# Side-chain choices in a minibinder for a Lactiplantibacillus bacteriocin immunity protein

The target was a bacteriocin immunity protein from Lactiplantibacillus, or possibly one domain of it.

Target sequence: MSATLKTRLAAKNTIQELLQRLLRRPAPSVELLDIIDVLTEINQKIDTTNEPAVIVTHLVAYIRCTASGGQVVFNRDELSLITQLSEFGHLASQVNQDRTDSADKAQFYGCFEAIPRH

Starting minibinder: EEEREELEEVIERIYRIGEEAAERVREEYDVSDIERIVLDAFIEGDRVFADLWVEDEDGEEVALLLPDARNYTREQAERLFLYLIDVLRRQRQ

The predicted pose of the binder on its target:
């Protein structure tokens, strides 16, 4: 089994656990709902992406920017999962980073995909 | 390279701001039930991020994530720490 497949599975498991925890929150804010939408989308796409660490790096930046905008507070377990995703994303090259707006939800959707709104 | 070194200098400044803010919060407010008041700063890509978190005497923790910490002031960090302390205290009730 290739190293890429193993790291992809670890990242997917971390995404799924974070998603599961956030879905249990009562009365989620618009910002939290946006984070949940993006986590859901990346959970589907991480299976087939050619660069899973790059997409996870963008995911973590999105979570940080969007959570800050809505003052979304995380507990210890949630922060630990976000940190694990950040560590996984450190496998991505830093030299070719796109300066896409990190808070732009659309970056995770294809041009023909409907973007959930809240 | 030069951009990385500039960001590392920003990191050092932000750590100092966080330490000063935590000291100010402990000096001016009754936070004896709060064990730790921490700002962690780090570089990811070309951005400086910070995680602010507080921990009570029972080990319960809440955190707020900052996506661009370069321009944060000590006063802003103080207000965010106080907000987190309030959140943590409400969760204990």
């Amino acid at each position: 089994m290739s190293a890429t497949l193993k790291t992809r599975l670890a990242a997917k498991n971390t995404i799924q656990e974070l998603l599961q925890r956030l879905l249990r929150r009562p009365a989620p804010s618009v910002e939290l709902l946006d984070i949940i939408d993006v986590l859901t989308e990346i959970n589907q796409k991480i299976d087939t992406t050619n660069e899973p660490a790059v997409i996870v790096t963008h995911l973590v930046a999105y979570i940080r920017c969007t959570a800050s905008g809505g003052q979304v507070v995380f507990n210890r377990d949630e922060l630990s999962l976000i940190t694990q995703l950040s560590e996984f994303g450190h496998l991505a090259s830093q030299v070719n980073q796109d300066r896409t707006d990190s808070a732009d939800k659309a970056q995770f959707y294809g041009c023909f995909e409907a973007i959930p709104r809240h | 390279e030069e951009e990385r070194e500039e960001l590392e200098e920003v990191i050092e400044r932000i750590y100092r701001i966080g330490e000063e803010a935590a000291e100010r919060v402990r000096e001016e407010y009754d936070v004896s039930d709060i064990e730790r008041i921490v700002l962690d700063a780090f570089i990811e890509g070309d951005r400086v991020f910070a995680d602010l978190w507080v921990e009570d005497e029972d080990g319960e923790e809440v955190a707020l994530l900052l996506p661009d910490a370069r321009n944060y002031t000590r006063e802003q960090a103080e207000r965010l720490f106080l907000y987190l302390i309030d959140v943590l205290r409400r969760q204990r009730q």

All structures and effects of sequence changes described here were computed, not measured.

## Helix 2, strand 2 and the loop before it

The first step was Y83H, in binder helix 2, where the tyrosine rested against target V73. Relative to the starting design, it weakened the predicted interaction. Histidine only grazed target Q71 and V73, probably because its smaller, more polar ring covered the valine less well.

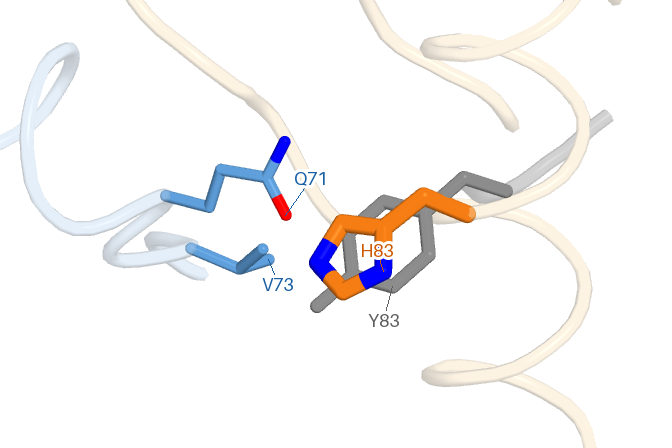
Y83H near target Q71 and V73, with the old side chain in gray, the new one in orange and target residues in blue. These views use one predicted model apiece and draw its polar contacts as dashes; only those that persist from model to model count as bonds in the text.

Next came G45N/F49Y. Binder G45, in a loop, had skimmed target Q97, while F49 on strand 2 lay against target R64. Predicted binding was enhanced, and this variant became the current lead. N45 brushed target T57, and Y49 kept the packing on R64. Tyrosine offers an arginine an aromatic face plus a polar hydroxyl, but the gain could not be assigned to either substitution alone.

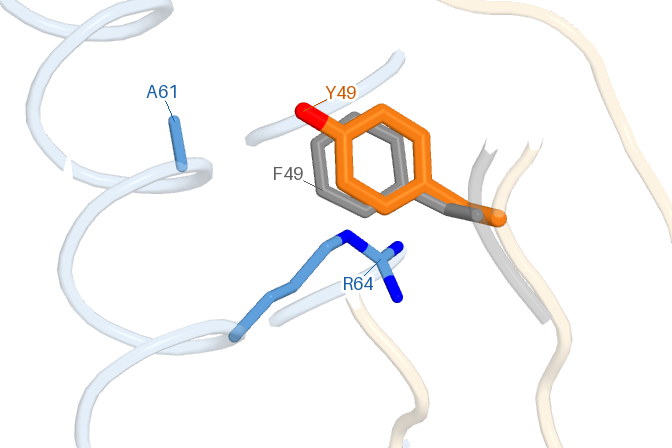
F49Y beside target A61 and R64.

D46G removed a loop side chain that formed a salt bridge with target R99 in the starting design but had no steady contact in the current lead. The variant tied on predicted affinity and was not kept. Glycine made no lasting contact either, suggesting that the aspartate had been contributing little.

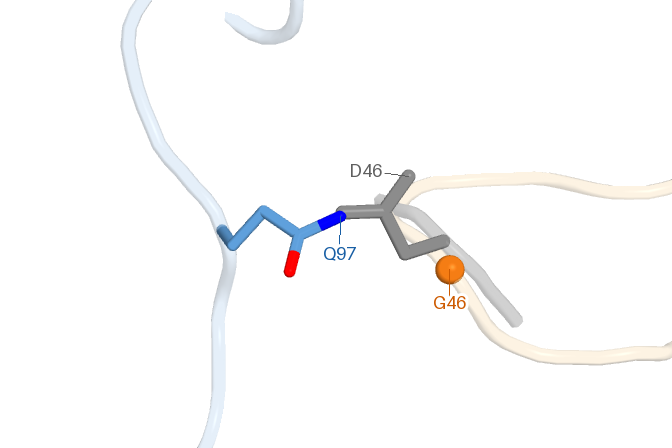
D46G with target Q97.

## Strands 2 and 3 opposite target R64 and F74

D51V replaced the strand 2 aspartate that formed a salt bridge with target R64. Relative to the current lead, it made the modelled interaction much weaker. Valine only just reached target L79, binder L65 picked up packing on that leucine, and the backbone hydrogen bond from binder G59 to target R76 disappeared. The added hydrophobic contact apparently could not make up for the lost polar pairings.

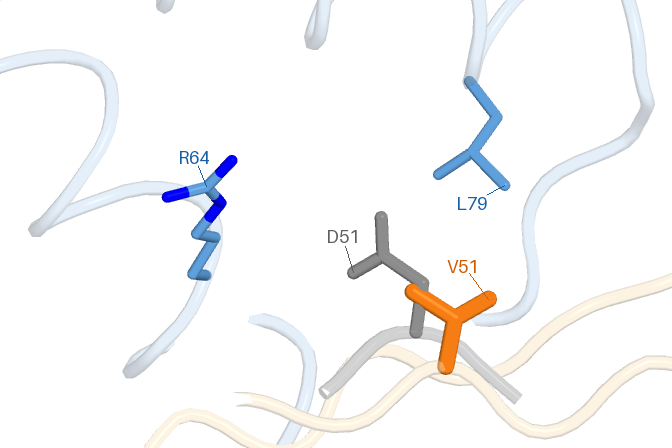
D51V with target R64 and L79.

The following step examined A63D on binder strand 3, where the alanine made a backbone-to-backbone hydrogen bond with target F74. Predicted binding was sharply diminished, and the model could not place the binder reliably. A plausible cause was the cost of burying a charge beside the paired backbones, close to hydrophobic target L79.

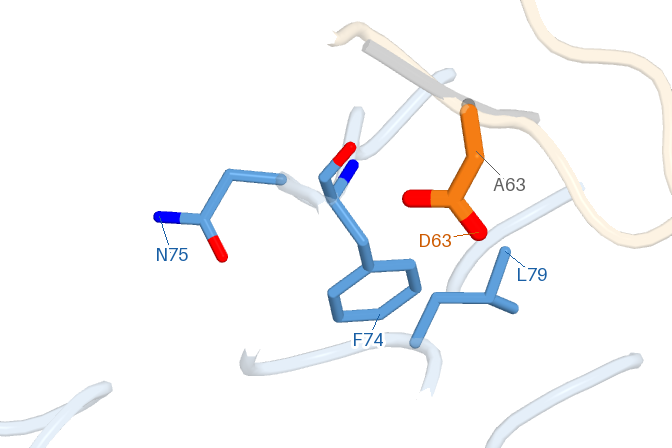
A63D laid onto the earlier design's pose, with target F74, N75 and L79.

D51A/V87I altered both the binder's salt-bridge partner for target R64 and a helix 2 valine that touched target V73. Against the current lead, the variant lost heavily on predicted affinity. No dependable pose emerged. Removing the aspartate was a reasonable suspect after D51V, although the bulkier isoleucine might also have contributed.

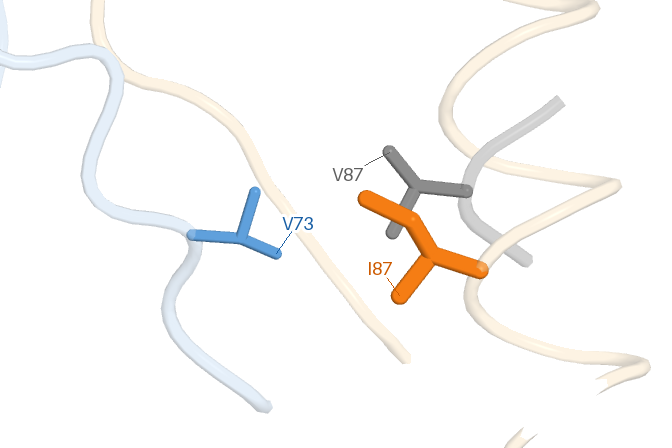
V87I next to target V73.

D51R reversed the charge of the binder residue paired with target R64. It made the computed interaction far weaker than the current lead's. The new arginine packed against target L79, and the salt bridge was gone. R64 had lost an acidic partner and gained a positive neighbor, which was likely unfavorable on both counts.

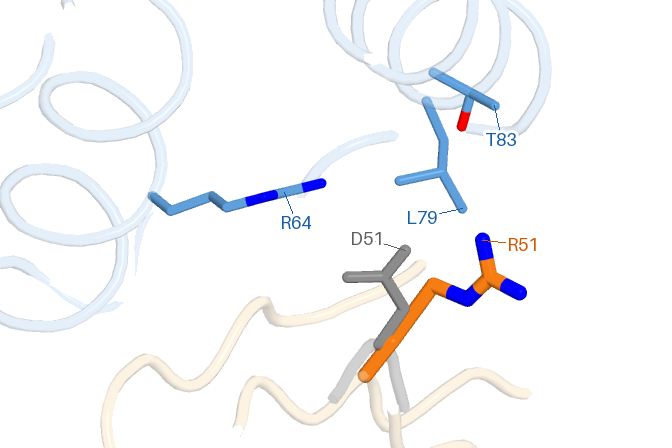
D51R among target R64, L79 and T83.

## Strand 3 and helix 2 along target Q71 to F74

In A63V/Y83E, the binder alanine had been hydrogen bonded to the backbone of target F74, and the tyrosine had been leaning on target Q71. Predicted binding dropped steeply. V63 kept the backbone bond, and both it and binder W53 packed on target L79, but E83 hardly reached Q71 and binder G59 lost its bond to target R76. A branched side chain may have shifted strand 3, or the missing aromatic ring may have been responsible, as Y83H would suggest.

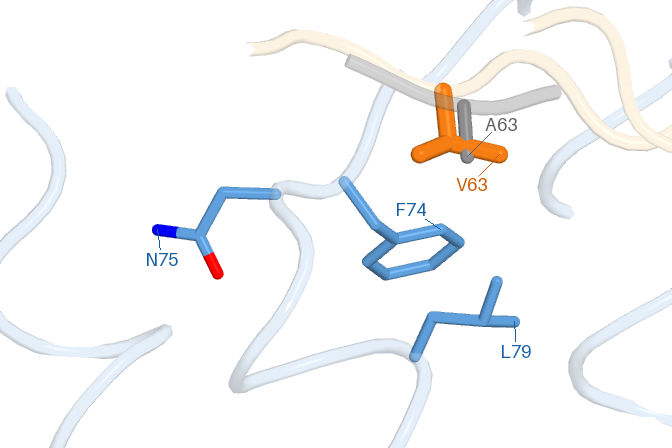
A63V with target F74, N75 and L79.

D46L/L64V changed a binder loop residue with no steady contact and a strand 3 leucine that lay across target Q71 and V73. The variant fell far behind the current lead on predicted affinity, and its placement was uncertain. Valine may have been too short to cover that patch. L64V was the likelier cause given the tolerance for D46G, though it was not tested alone.

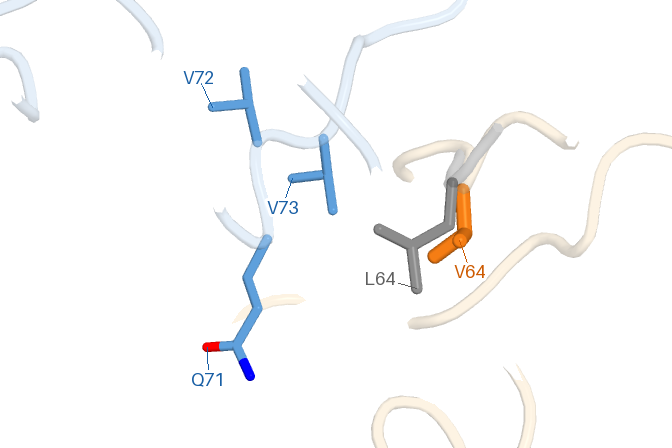
L64V facing target Q71, V72 and V73.

L84W enlarged a binder helix 2 residue that sat against target V73. Relative to the current lead, it greatly weakened the predicted interaction. The model found no convincing arrangement of the two chains. Tryptophan was probably too large for a space shared with the other binder side chains around V73.

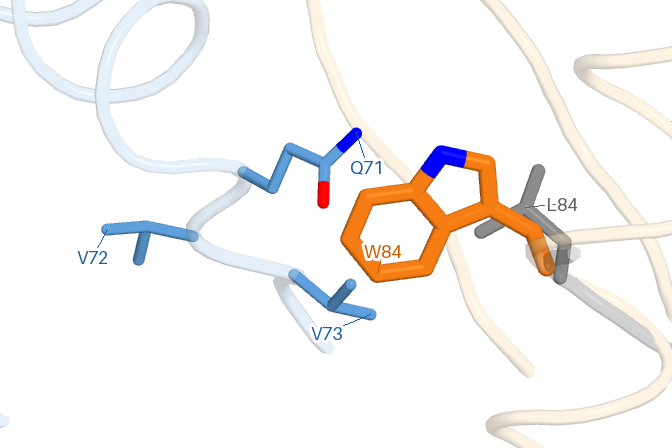
L84W superimposed on the earlier design's pose, with target Q71, V72 and V73.

## The sheet between target R76 and S86

The next step looked at E44L on binder strand 1, where the glutamate hydrogen bonded to target S86. Modelled binding was diminished. Leucine made no consistent contact, so a polar interaction seemed to have been given up with no hydrophobic packing in return.

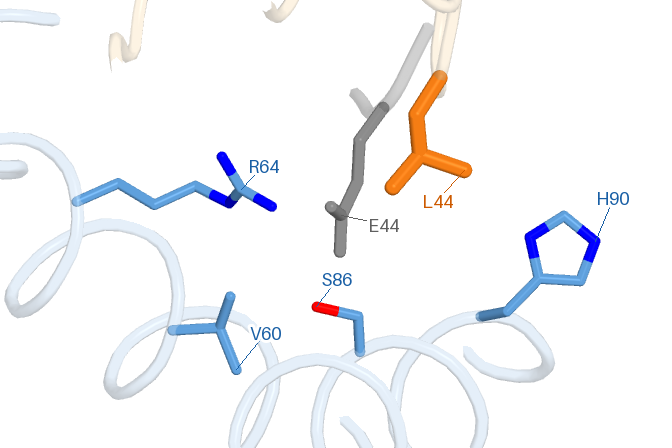
E44L near target V60, R64, S86 and H90.

D46T/L65N combined another change at the noncontacting loop position with one on strand 3, where binder L65 nestled among target R64, F74 and I82. Against the current lead, it lost by a wide margin on predicted affinity and gave no trustworthy pose. Putting a small polar amide into that largely hydrophobic site was the probable reason, although the two substitutions were not separated.

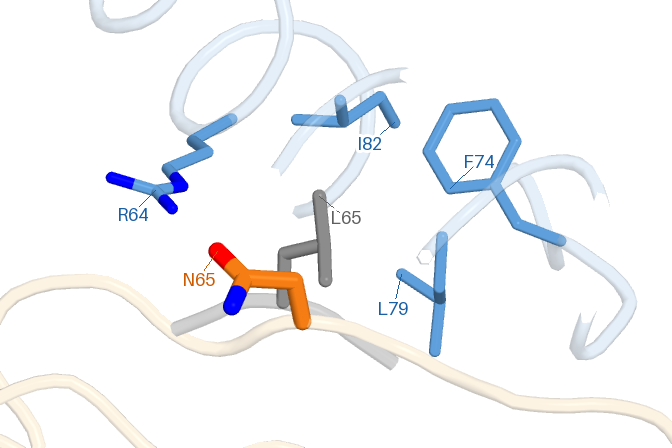
L65N with target R64, F74, L79 and I82.

E61L replaced a binder strand 3 glutamate that both packed against target R76 and formed a salt bridge with it. The predicted interaction became stronger, and the variant took over as the current lead. Leucine kept the packing without the charge. It may have suited the aliphatic stretch of the arginine better, while binder E55 still supplied a salt bridge to R76.

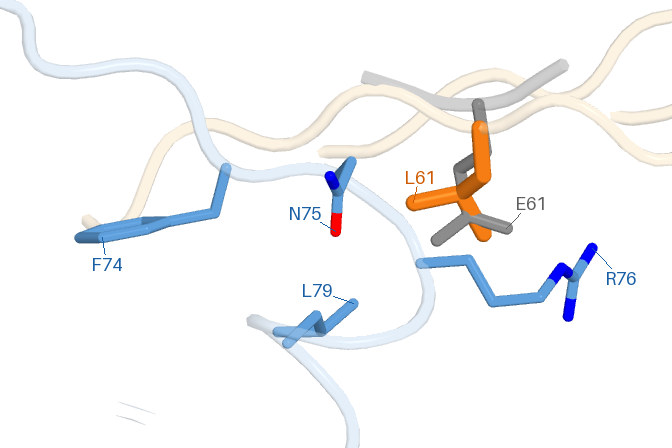
E61L alongside target F74, N75, R76 and L79.

Then A63G was examined. In the current lead, this binder alanine touched target L79 as well as bonding to the backbone of target F74. Predicted binding was essentially unaffected, and the alanine stayed. Glycine lost the L79 contact but retained the hydrogen bond, suggesting that the backbone mattered more here than the methyl group.

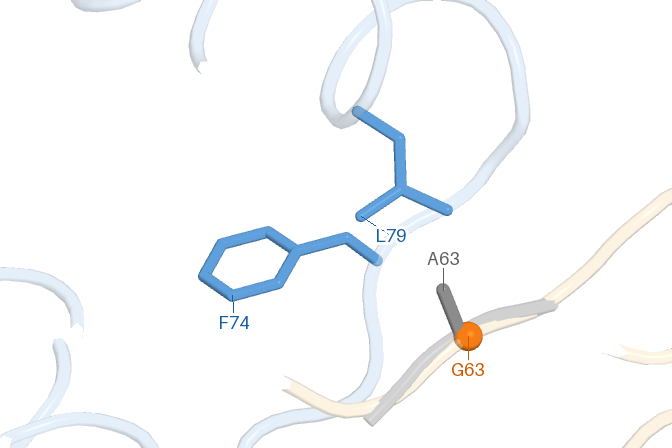
A63G with target F74 and L79.

## The loop, helix 1 and strand 2

D46G was tried again, now with E61L present and the aspartate still lacking a steady target contact. The variant tied with the current lead on predicted affinity and was set aside. Glycine did not engage the target, consistent with a loop position peripheral to the interface.

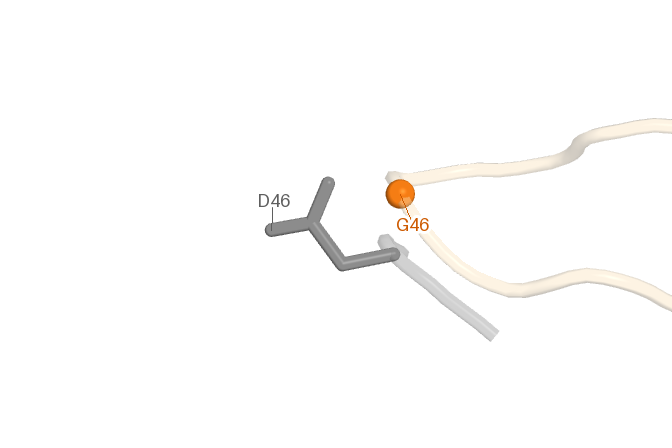
D46G, with no target residue close enough to be drawn.

E2L/E3T changed two glutamates at the start of binder helix 1, neither in regular contact with the target. It made the predicted interaction neither stronger nor weaker and was not carried forward. The new residues also stayed out of the interface, which probably explained the lack of effect.

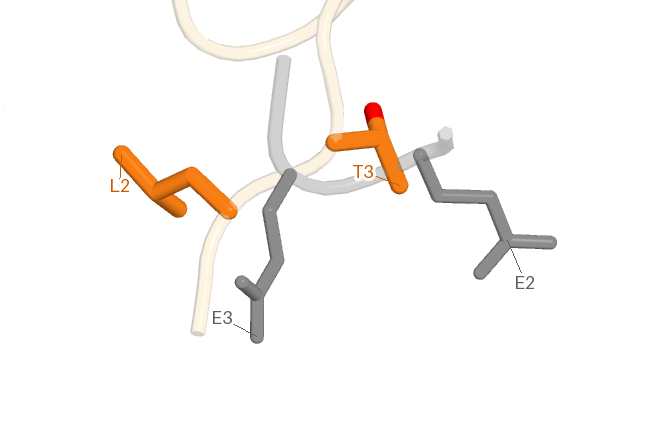
E2L/E3T with the old binder laid onto the new pose and no target residue near enough to show.

D51H returned to the binder aspartate paired with target R64. Computed binding was about unchanged, so the current lead stood. Histidine packed on target L79, binder E44 formed a salt bridge with R64, and binder V87 gained packing on target V73. E44 may have compensated for the missing aspartate, a pairing not seen with the other replacements at 51. This variant also carried E61L, however, so histidine itself may not have made the difference.

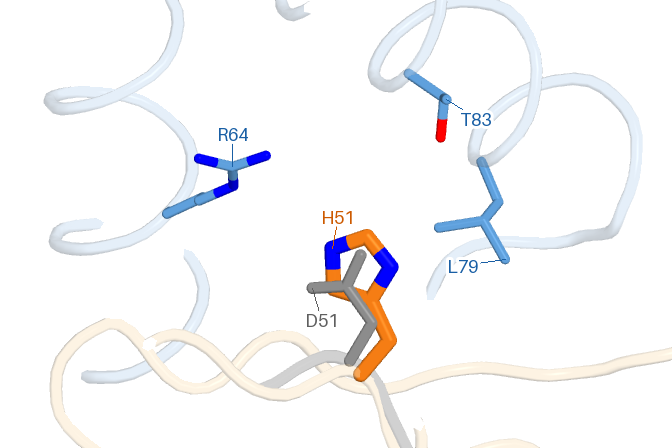
D51H with target R64, L79 and T83.

## The complete interface

The best design overall carried G45N/F49Y/E61L. Its predicted binding was far better than the starting design's, and its interface was modelled with confidence.

Final minibinder: EEEREELEEVIERIYRIGEEAAERVREEYDVSDIERIVLDAFIENDRVYADLWVEDEDGELVALLLPDARNYTREQAERLFLYLIDVLRRQRQ

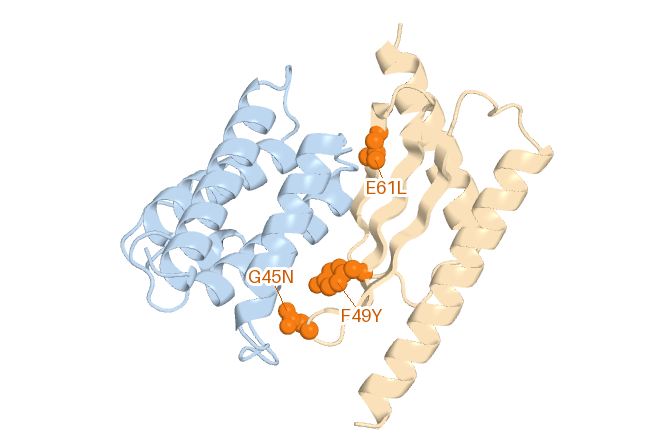
The whole final complex, with the target in pale blue, the binder in pale orange and side chains that differ from the start as orange spheres.

The predictions favored a binder whose strand 3 paired with the backbone of target F74 and carried a small residue at 63, alanine or glycine. Around that pairing they favored well-fitted hydrophobic side chains: binder L65 against target R64, F74 and I82, and binder V62, L64, Y83 and L84 around target V73.

At target R64 and R76, the best design combined packing with an acidic partner. Binder F42 and Y49 lay against R64 while D51 supplied the charge, and binder L61 lay against R76 while E55 did the same. Glutamate was preferred over leucine at binder 44, near target S86 and H90, whereas positions 2 and 3 accepted substitutions and 46 accepted glycine.

The predictions argued against leaving target R64 without an acidic partner, placing aspartate at binder 63, putting tryptophan at 84 or swapping Y83 for histidine. Valine at 63 or 64 and asparagine at 65 also looked risky, although each was seen only alongside another substitution.